# Reading a Binder Interface: Mutations Against an Amidohydrolase-Family Protein

## The surface being covered

The target is a nicotinamide-nucleotide amidohydrolase family protein from Novosphingobium sp. Gsoil 351; the sequence shown may be one domain of it. The binder is a 63-residue minibinder. The binding effects described here, like the structures, come from computation; nobody has measured them in a laboratory.

Target sequence: MRRVALAASSPPLLTDQQGLGKWFDRGFVVYTEKAKCEVLGLEPIELAREGVVSAAIAKRLAEQALERSDAGASVGVTGFAGPAGQRDEAGLVYLAVTTRNGYLCQRECHFGDVGRDRTRALAARAALEMLDDALSAYNPGDAA

Starting binder sequence: EEEFFLRLPLPRGDEFSFVLAFRLEPDDDDGDRPPYRLHVEVDARSEDGVSVLNLRIRLRRRQ

Structure prediction before any mutation:
């Protein structure tokens, strides 16, 4: 049985960490399709058309997080942490980083069937590496 | 150097999705300071039916 119990009114798992106020705005863990629609404003028809684990939905998650916050950049992640069925590839993860100024980078990762915790860790690391790259592009790091 | 920690409790299902949103620059920095790099350590372990990602994020000035 897969059930997700996420509070939509605030991101309780990602707020109130020490030292976050300058750089981190908020996070969303949106496990269910209903949560994606209610929290981030995705449409049920786009989820049905694209599939939850897809490049298009990763991009939409990132875009909607910017729309619903004061953040300057966001990274959206969606993937398979384990085998869900014959057609679902364990370790398939789509990522998108976007900024308010129009930066967009997308990545499709194939981590393999390395375990659920490992897959999630690899995905989070990739997401933050993509954010690091976006920060370099957004803040010109090589003047001249 | 600034450092912060995030904990991401994710359900143990086969699918997962999350979004992280960041400020690109501090409100009180001048515009000429060098950009920052992110250095990230990630650890994951299962706790009481959830997969918890522990993210340690350090911001360091570029040289």
């Amino acid at each position: 049985m897969r059930r997700v119990a996420l509070a939509a009114s605030s991101p309780p798992l990602l707020t109130d960490q020490q030292g976050l106020g300058k750089w981190f705005d908020r996070g969303f863990v949106v496990y269910t399709e209903k949560a994606k629609c209610e929290v981030l404003g995705l449409e049920p028809i786009e989820l049905a058309r694209e599939g939850v684990v897809s490049a298009a939905i990763a991009k939409r998650l990132a875009e909607q997080a910017l729309e619903r916050s004061d953040a300057g950049a966001s990274v959206g992640v969606t993937g398979f942490a384990g085998p869900a069925g014959q057609r679902d590839e364990a370790g398939l993860v789509y990522l998108a980083v976007t900024t308010r100024n129009g930066y967009l980078c997308q990545r499709e990762c194939h981590f393999g069937d390395v375990g659920r915790d490992r897959t999630r860790a690899l995905a989070a690391r990739a997401a933050l590496e993509m954010l690091d790259d976006a920060l370099s592009a957004y803040n010109p790091g090589d003047a001249a | 150097e600034e450092e912060f920690f995030l904990r991401l409790p994710l359900p143990r299902g086969d699918e997962f999705s999350f979004v992280l949103a960041f400020r690109l620059e501090p409100d009180d920095d001048d515009g000429d300071r060098p950009p920052y790099r992110l250095h990230v350590e990630v650890d994951a372990r299962s706790e009481d039916g959830v997969s918890v990602l522990n993210l340690r994020i350090r911001l360091r000035r570029r040289q």

The covered surface is mostly greasy, with charges around it. Two target strands, roughly 25–31 and 72–81, both form backbone hydrogen bonds with the binder's strand 2 (residues 15–22). Nearby, the target's F24, F28, L61 and A65 offer hydrophobic contact. A long target helix, from about 116 to 136, faces the binder's strands 3 and 4. It shows small residues such as A121 and A124 beside the charged R116, D117, R120, R125 and D132. The target's K22 and W23 sit at one edge.

Each trial changes the running best, which at first is the starting design. A variant predicted to bind better replaces it; otherwise the running best stays.

## V19L, L53I and L59K

Consider V19L, L53I and L59K, which together are predicted to leave binding about where it was. The running best stays. Binder residue 19 is in the middle of strand 2, where V19 bonds through its backbone to the target's F28 and touches F28, L61, A65 and G76. L19 keeps all of this except G76. On strand 4, I53 rests against the target's R120 and A121 just as L53 does, while K59 largely gives up L59's contact with W23. The likely reason for so little change is that two of the three mutations swap one greasy side chain for another.

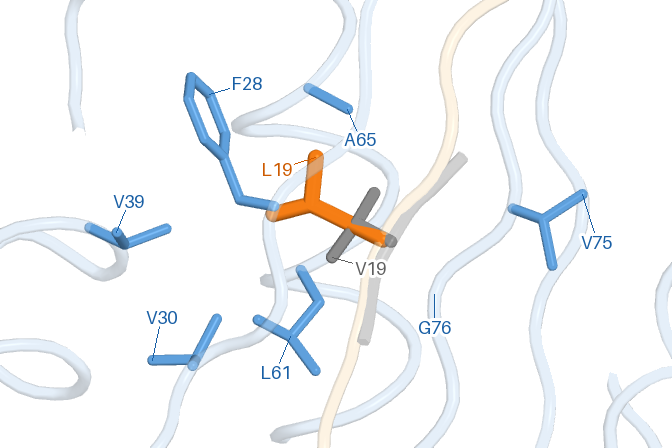
Close-up of V19L, with the old side chain in gray, the new one in orange and target residues including F28, L61, A65 and G76 in blue. Only one of the repeated predictions is pictured each time, with dashes for its possible hydrogen bonds; some don't hold up in repeat predictions, and the text doesn't count them.

## F18L, E25D and R45D

For the F18L, E25D and R45D variant, predicted affinity for the target relative to the running best stays about level, so nothing is carried forward. F18, on strand 2, lies against the target's V29, V77 and A124 and pairs with V77 through its backbone. L18 keeps the pairing, V77 and A124, but loses V29. Binder residue 25 has no steady partner before or after, and residue 45 only grazes the target's D117 in either form. Leucine is smaller than phenylalanine but still hydrophobic, which is probably enough here.

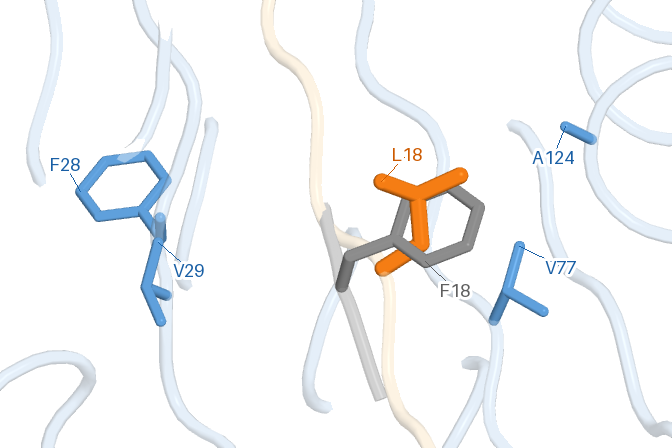
Close-up of F18L beside the target's F28, V29, V77 and A124.

## R33Y and S46H

Tagged R33Y and S46H; the binder is now predicted to bind the target about as before, and the running best stays. R33 sits in a loop without a steady contact, and Y33 finds the target's P140. At the end of strand 3, S46 bonds to the target's D117 through both its backbone and its side chain; H46 keeps only the side-chain bond. A new contact at the rim may be offsetting a lost backbone bond, though the two mutations were not tried apart.

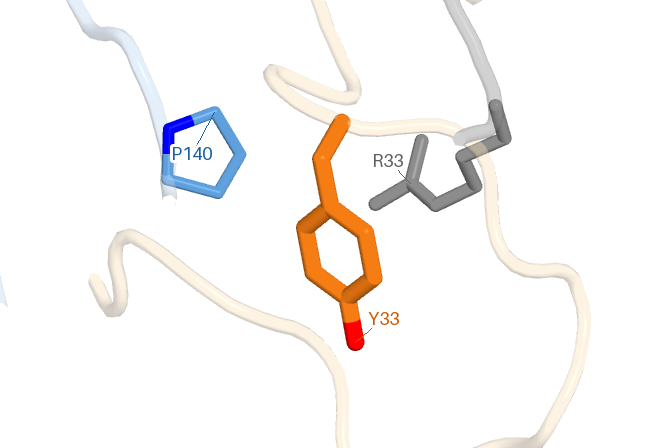
Close-up of R33Y near the target's P140, with the old binder laid onto the new pose.

## F16W and R37M

Here's the takeaway for F16W with R37M: predicted binding deteriorates, and the running best stays. F16, on strand 2, pairs with the target's G79 and spreads over F80, A81, V93, T119, R120 and A123. W16 keeps the pairing and adds side-chain hydrogen bonds to the backbone of G79 and F80, but loses V93 and T119. On strand 3, M37 gives up R37's salt bridge with the target's D132, though it still touches D132. Tryptophan's extra bulk or the lost charge pair could be to blame; this trial cannot separate them.

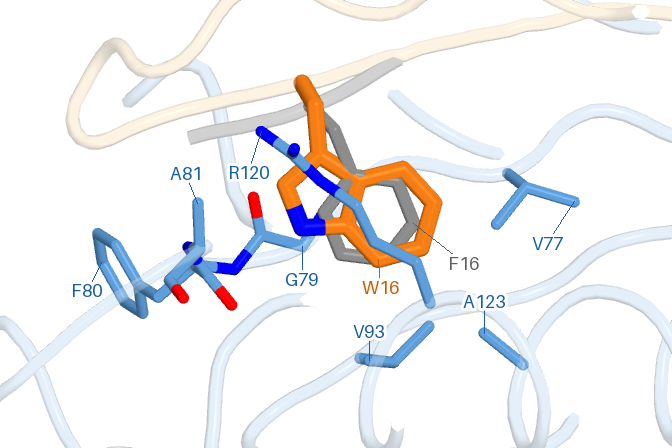
Close-up of F16W among the target's V77, G79, F80, A81, V93, R120 and A123.

## L10M and V19I

Regarding the target, the L10M and V19I variant is predicted to be about as good a binder as the running best, which stays. On strand 1, M10 meets the target's V29 and R120 exactly as L10 does. On strand 2, I19 holds the backbone pairing with the target's F28 and the contact with L61, but trades A65 and G76 for L40. Both replacements are hydrophobic and similar in size to what they replace, which probably explains the quiet result.

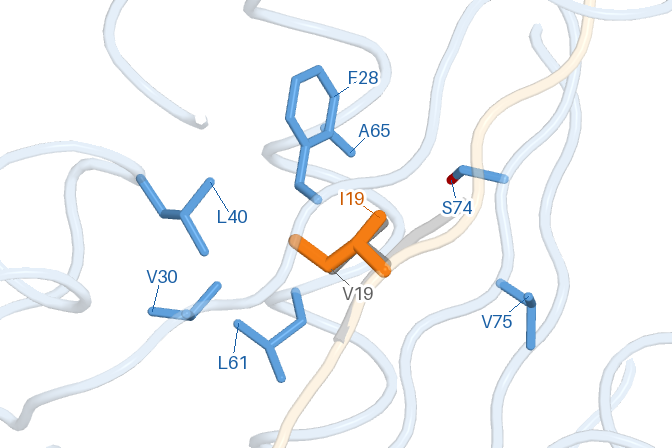
Close-up of V19I beside target residues including F28, L40, L61 and A65.

## L20P and A44G

Consider L20P and A44G, which together are predicted to worsen binding; the running best stays. L20, on strand 2, touches the target's F24 and pairs through its backbone with V75. P20 still pairs with V75 and now touches it, but F24 is lost. On strand 3, G44 drops A44's contact with the target's D117. Proline is generally a poor fit within a strand, so it is a plausible cause, but A44G may contribute.

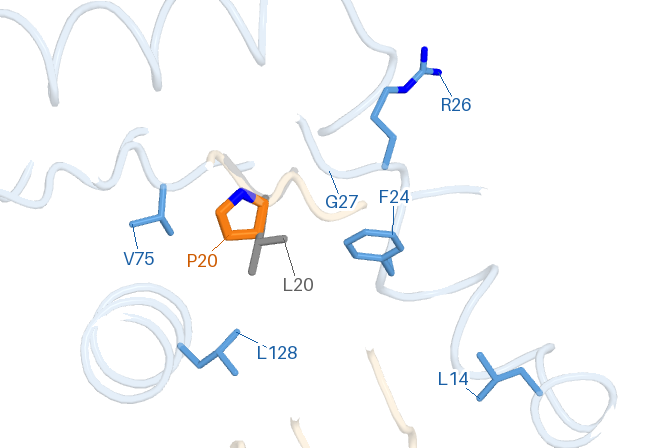
Close-up of L20P near target residues including F24, V75 and L128.

## P9V, P35G and V40H

For the P9V, P35G and V40H variant, predicted affinity for the target relative to the running best rises. All three mutations are carried forward in the new running best. On strand 1, P9 rests against the target's L13, while V9 makes only light contact with V29. Residue 35, in a loop, just reaches the target's N139 either way. On strand 3, V40 touches the target's L128 and has a backbone hydrogen bond to R125; H40 loses that bond but lies against both residues. The contacts don't clearly account for the gain. One possibility is that valine suits a strand better than proline does, but no single mutation can be credited.

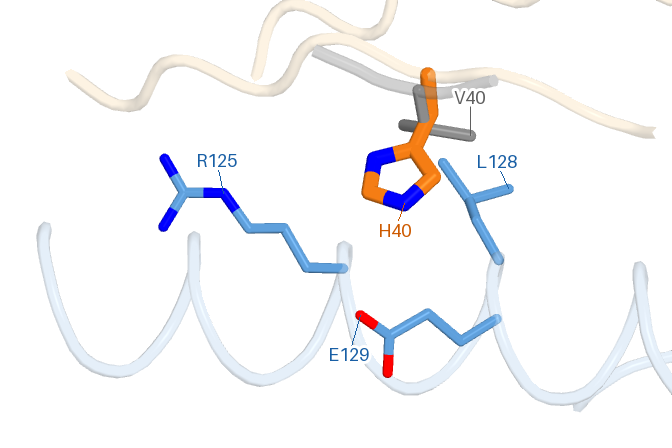
Close-up of V40H beside the target's R125, L128 and E129.

## L20Q, A44L and L53F

Tagged L20Q, A44L and L53F; the binder is now predicted to bind the target far less readily, and the running best stays. Before the change, L20 pairs with the target's V75, A44 touches D117 and A121, and L53 covers R120, A121 and A124. Afterwards the model no longer settles on a reliable arrangement, so the new contacts cannot be read. Placing polar glutamine in a greasy stretch is a likely cost, but the larger side chains at 44 and 53 may matter as much.

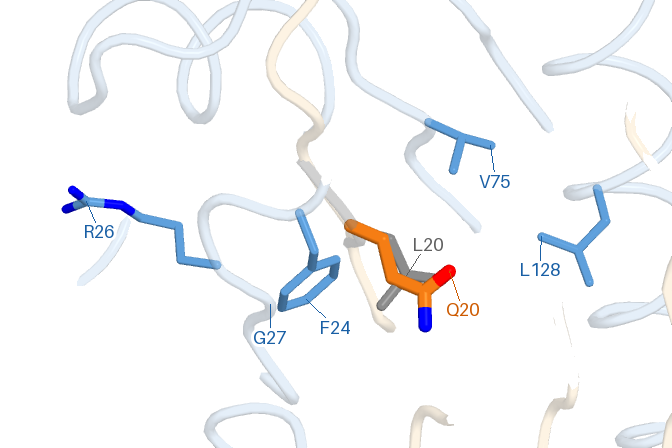
Close-up of L20Q near the target's F24, R26, G27, V75 and L128.

## E15V and L55M

Here's the takeaway for E15V with L55M: predicted binding holds roughly steady, and the running best stays. E15, at the start of strand 2, touches the target's V52, V53 and F80; V15 keeps only F80. On strand 4, L55 has slight contact with the target's A124 and L128, and M55 meets both more firmly. E15 has no salt bridge in the running best, so giving up its charge probably costs little.

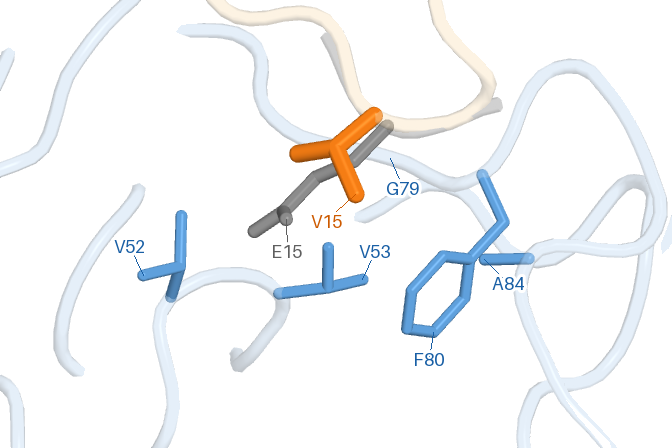
Close-up of E15V beside the target's V52, V53, G79, F80 and A84.

## P34M, V42W and L53Y

Regarding the target, the P34M, V42W and L53Y variant is predicted to be a much worse binder than the running best, which stays. V42, on strand 3, and L53, on strand 4, both touch the target's A121 and A124. W42 and Y53 both lose A124, although Y53's side chain gains a hydrogen bond to the backbone of D117. M34 loses a faint contact with N139. Nearby, the binder's H40 also loses the target's R125. The larger rings may be too bulky for this stretch of small alanines, but the share of each mutation is unknown.

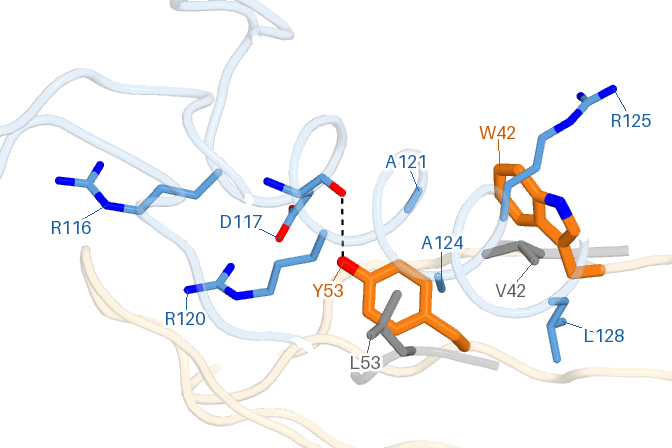
Close-up of V42W and L53Y over target residues including D117, R120, A121, A124 and R125.

## L6Q, V19Y and A21W

Consider L6Q, V19Y and A21W, which together are predicted to worsen binding by a large margin; the running best stays. On strand 1, Q6 loses L6's contact with the target's F24. On strand 2, Y19 gives up the backbone pairing with the target's F28 and keeps only L61 and A65. W21 reaches A65, S69, A71 and S74, yet loses A21's backbone pairing with D25 and R26. A new salt bridge between the binder's E15 and the target's K36 does not rescue the variant. The likeliest reading is that two bulky rings disturb how strand 2 lies along the target.

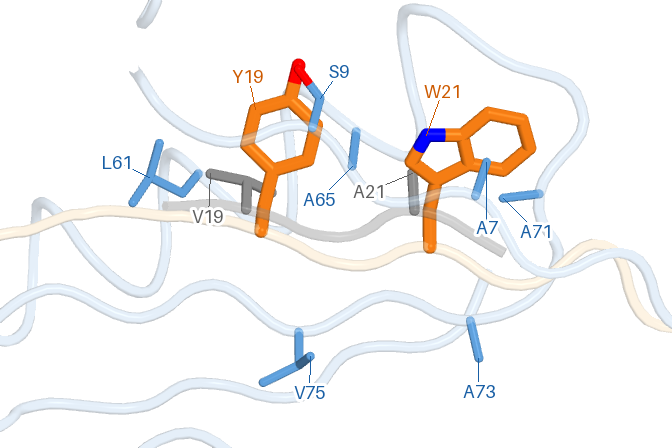
Close-up of V19Y and A21W among target residues including L61, A65, A71 and A73.

## V42Y and L53Y

For the V42Y and L53Y variant, predicted affinity for the target relative to the running best falls, and the running best stays. Y42 keeps the target's A121 and R125 but loses A124. Y53 again trades A124 for a side-chain hydrogen bond to the backbone of D117. That bond apparently does not repay the hydrophobic contact lost. The drop is smaller than when W42 accompanied Y53, but P34M was also present then, so the comparison is not clean.

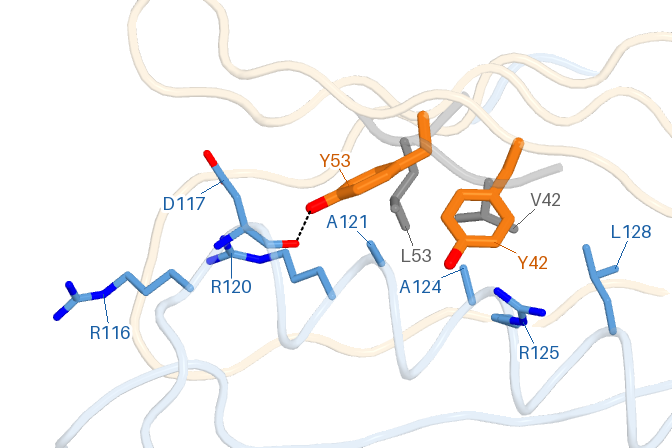
Close-up of V42Y and L53Y over target residues including D117, R120, A121, A124 and R125.

## V19I, A21I and S51T

Tagged V19I, A21I and S51T; the binder is now predicted to bind the target more readily, and all three mutations join the running best. I19 keeps its pairing with the target's F28 and its contacts with F28, L61 and A65. A21 offers only backbone pairing with D25 and R26; I21 keeps that and adds contact with D25, R26, F28, A65 and S69. On strand 4, T51 holds S51's hydrogen bond to the target's D117 and touches D117 as well as R120. Filling the space beside the small alanine is the most visible change and a likely contributor, but the three were not separated.

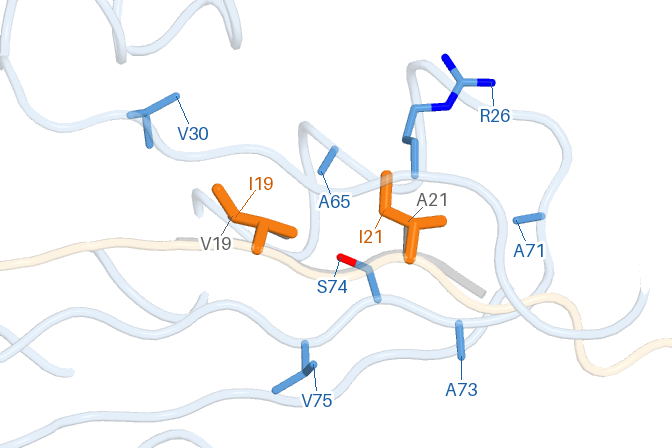
Close-up of V19I and A21I among target residues including R26, V30, A65 and S74.

## L6W, I21W and L24Y

Here's the takeaway for L6W, I21W and L24Y: predicted binding deteriorates, and the running best stays. W6 swaps the target's F24 for R26. W21 touches R26, F28, A65, A71 and S74, but the backbone pairing with D25 and R26 disappears. Y24, in the loop after strand 2, adds a side-chain hydrogen bond to the backbone of G72 but loses Y138. Farther off, the binder's E2 loses its salt bridge with the target's K22. Tryptophan at 21 again coincides with lost pairing, probably because of its size.

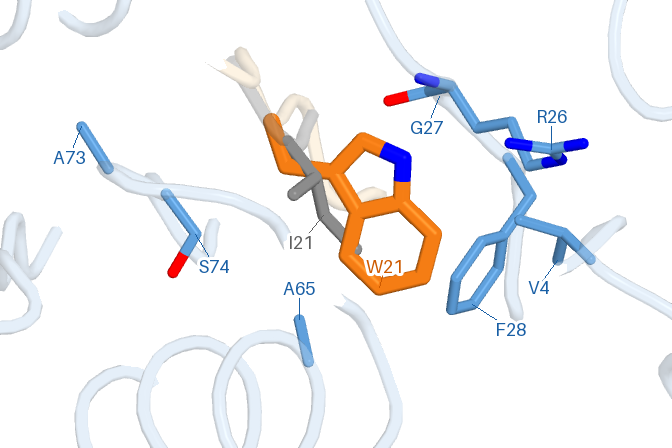
Close-up of I21W near target residues including R26, F28, A65 and S74.

## R7M and I19W

Regarding the target, the R7M and I19W variant is predicted to be a worse binder than the running best, which stays. W19 keeps the pairing with the target's F28 and gains V30 and V39, but loses A65. On strand 1, M7 gives up R7's contact with L13 for faint ones with V4 and L6. The binder's E2 also loses its salt bridge with the target's K22. Tryptophan is probably too large to sit well here, though R7M may share the blame.

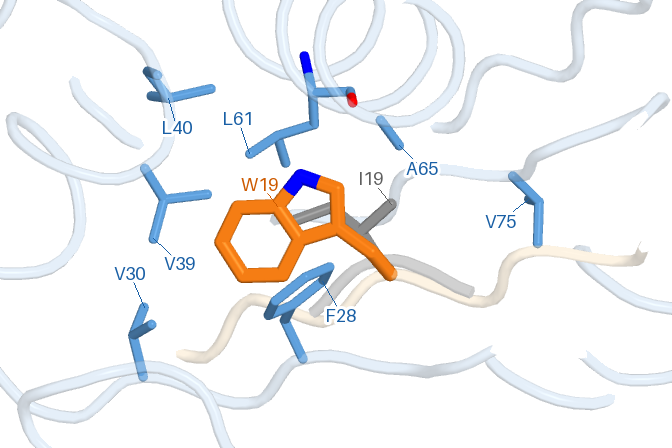
Close-up of I19W among target residues including F28, V30, V39, L61 and A65.

## I21V, R23M and R62P

Consider I21V, R23M and R62P, which together are predicted to leave binding much as it was; the running best stays. V21 keeps the pairing with the target's D25 and R26 and the contact with A65, losing F28 and S69. In the following loop, M23 gives up R23's salt bridges with D25 and D70, yet keeps its backbone pairing with W23. P62 loses only faint contacts near the end of the chain. Valine, like isoleucine, is branched and hydrophobic, which may be why position 21 tolerates it.

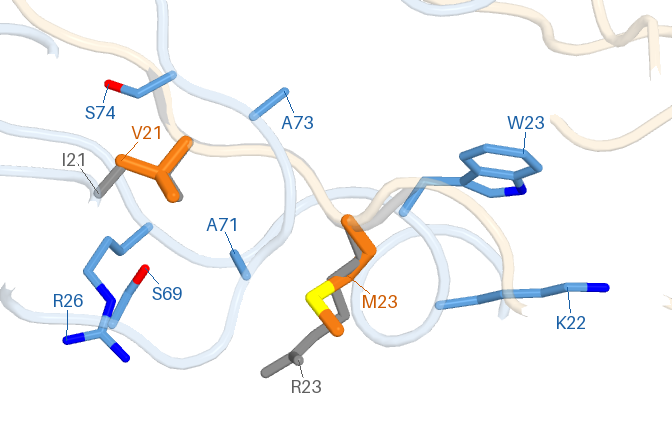
Close-up of I21V and R23M near target residues including K22, W23, R26 and A71.

## R7A, H40Y and V42Q

For the R7A, H40Y and V42Q variant, predicted affinity for the target relative to the running best falls a long way, and the running best stays. A7 loses the target's L13. Y40 keeps R125 and L128 but loses E129. Q42 gains a side-chain hydrogen bond to the backbone of A121, while V42's contact with R125 goes. A polar side chain in a greasy spot may cost more than its one bond returns, but H40Y and R7A cannot be ruled out as causes.

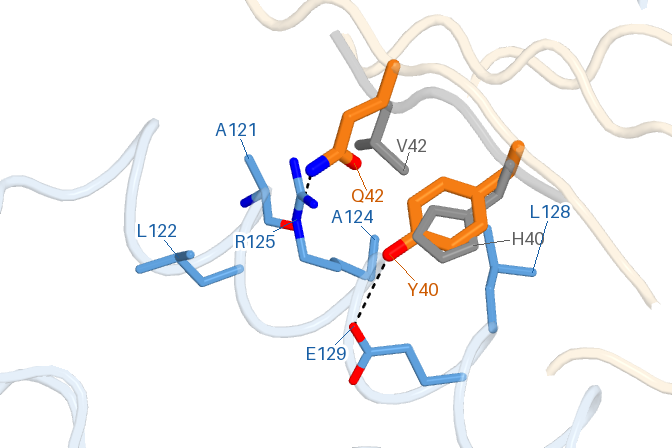
Close-up of H40Y and V42Q beside target residues including A121, R125, L128 and E129.

## V9P, I19V and I21A

Tagged V9P, I19V and I21A; the binder is now predicted to bind the target less readily, and the running best stays. P9 gains a backbone hydrogen bond to the target's Y31. V19 keeps the contacts of I19 and adds G76. A21 loses all of I21's side-chain contacts and its pairing with D25, keeping only the pairing with R26. Alanine is probably too small to fill this place, though the return of proline at 9 could also hurt.

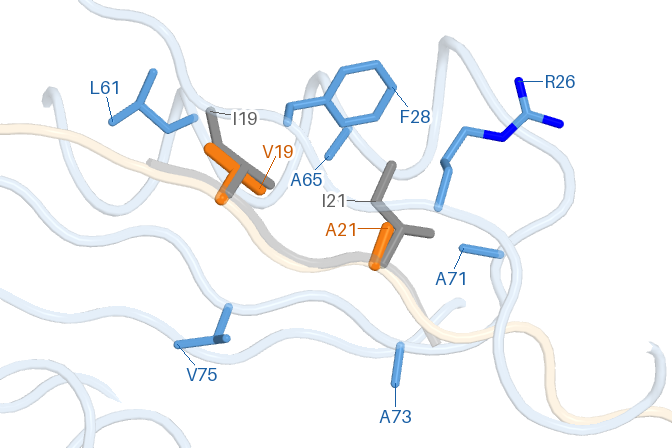
Close-up of I19V and I21A near target residues including R26, F28, L61 and A65.

## S17A and P34T

Here's the takeaway for S17A with P34T: predicted binding improves, and both mutations are carried forward. S17, on strand 2, touches the target's T78 and bonds to it through its side chain; A17 keeps the touch and loses the bond. T34, in a loop, only brushes N139. The contacts don't explain the gain. Serine may pay more to leave water than its hydrogen bond returns, but that is a guess, and P34T is not isolated.

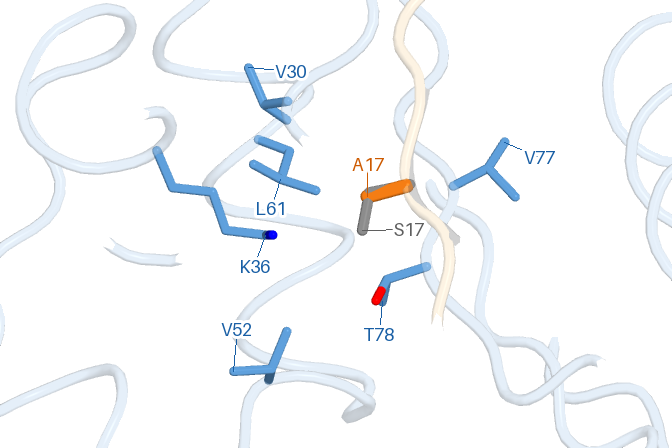
Close-up of S17A beside target residues including V30, K36, V77 and T78.

## The final design

This last variant is the overall best, predicted to bind far better than the starting design. It carries P9V, S17A, V19I, A21I, P34T, P35G, V40H and S51T.

Final binder sequence: EEEFFLRLVLPRGDEFAFILIFRLEPDDDDGDRTGYRLHHEVDARSEDGVTVLNLRIRLRRRQ

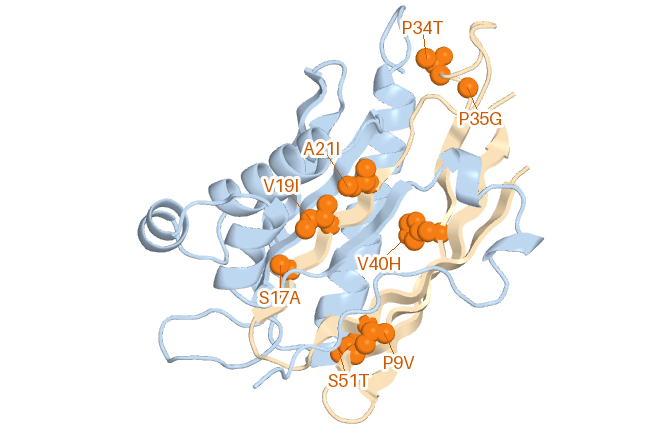
The whole final complex, with the target in pale blue, the binder in pale orange and the side chains that differ from the start as orange spheres.

## What this target wants from a binder

The predictions favor a strand 2 that pairs with both target strands and presents hydrophobic side chains of moderate size. At 19, valine, leucine and isoleucine all seem usable, while variants with tyrosine or tryptophan do worse. At 21, isoleucine or valine looks suitable; alanine appears too small and tryptophan too large. F16 is best kept over F80 and A123, and 18 accepts leucine as well as phenylalanine. At 20, leucine is the safe choice, since variants with proline or glutamine fall. Small alanine serves at 17.

Against the target's long helix, the predictions favor valine at 42 and leucine or isoleucine at 53, where bulky aromatic or polar replacements accompany losses. Histidine at 40 comes with a gain, and its replacement by tyrosine with a large loss, but never alone. At the first strand, valine at 9 looks preferable to proline.

Around the rim, charge should match charge: the binder's D14 with the target's R116, E2 with K22, and R37 with D132. Only R37 was altered, alongside F16W, so these pairs are sensible to keep rather than proven essential. T51 complements D117 with a hydrogen bond. The binder's R12 lies near the target's R116, a like-charge pairing left untested. Above all, a new hydrogen bond is no guarantee of a gain: several variants add one and are still predicted to bind less well when hydrophobic fit or strand pairing suffers.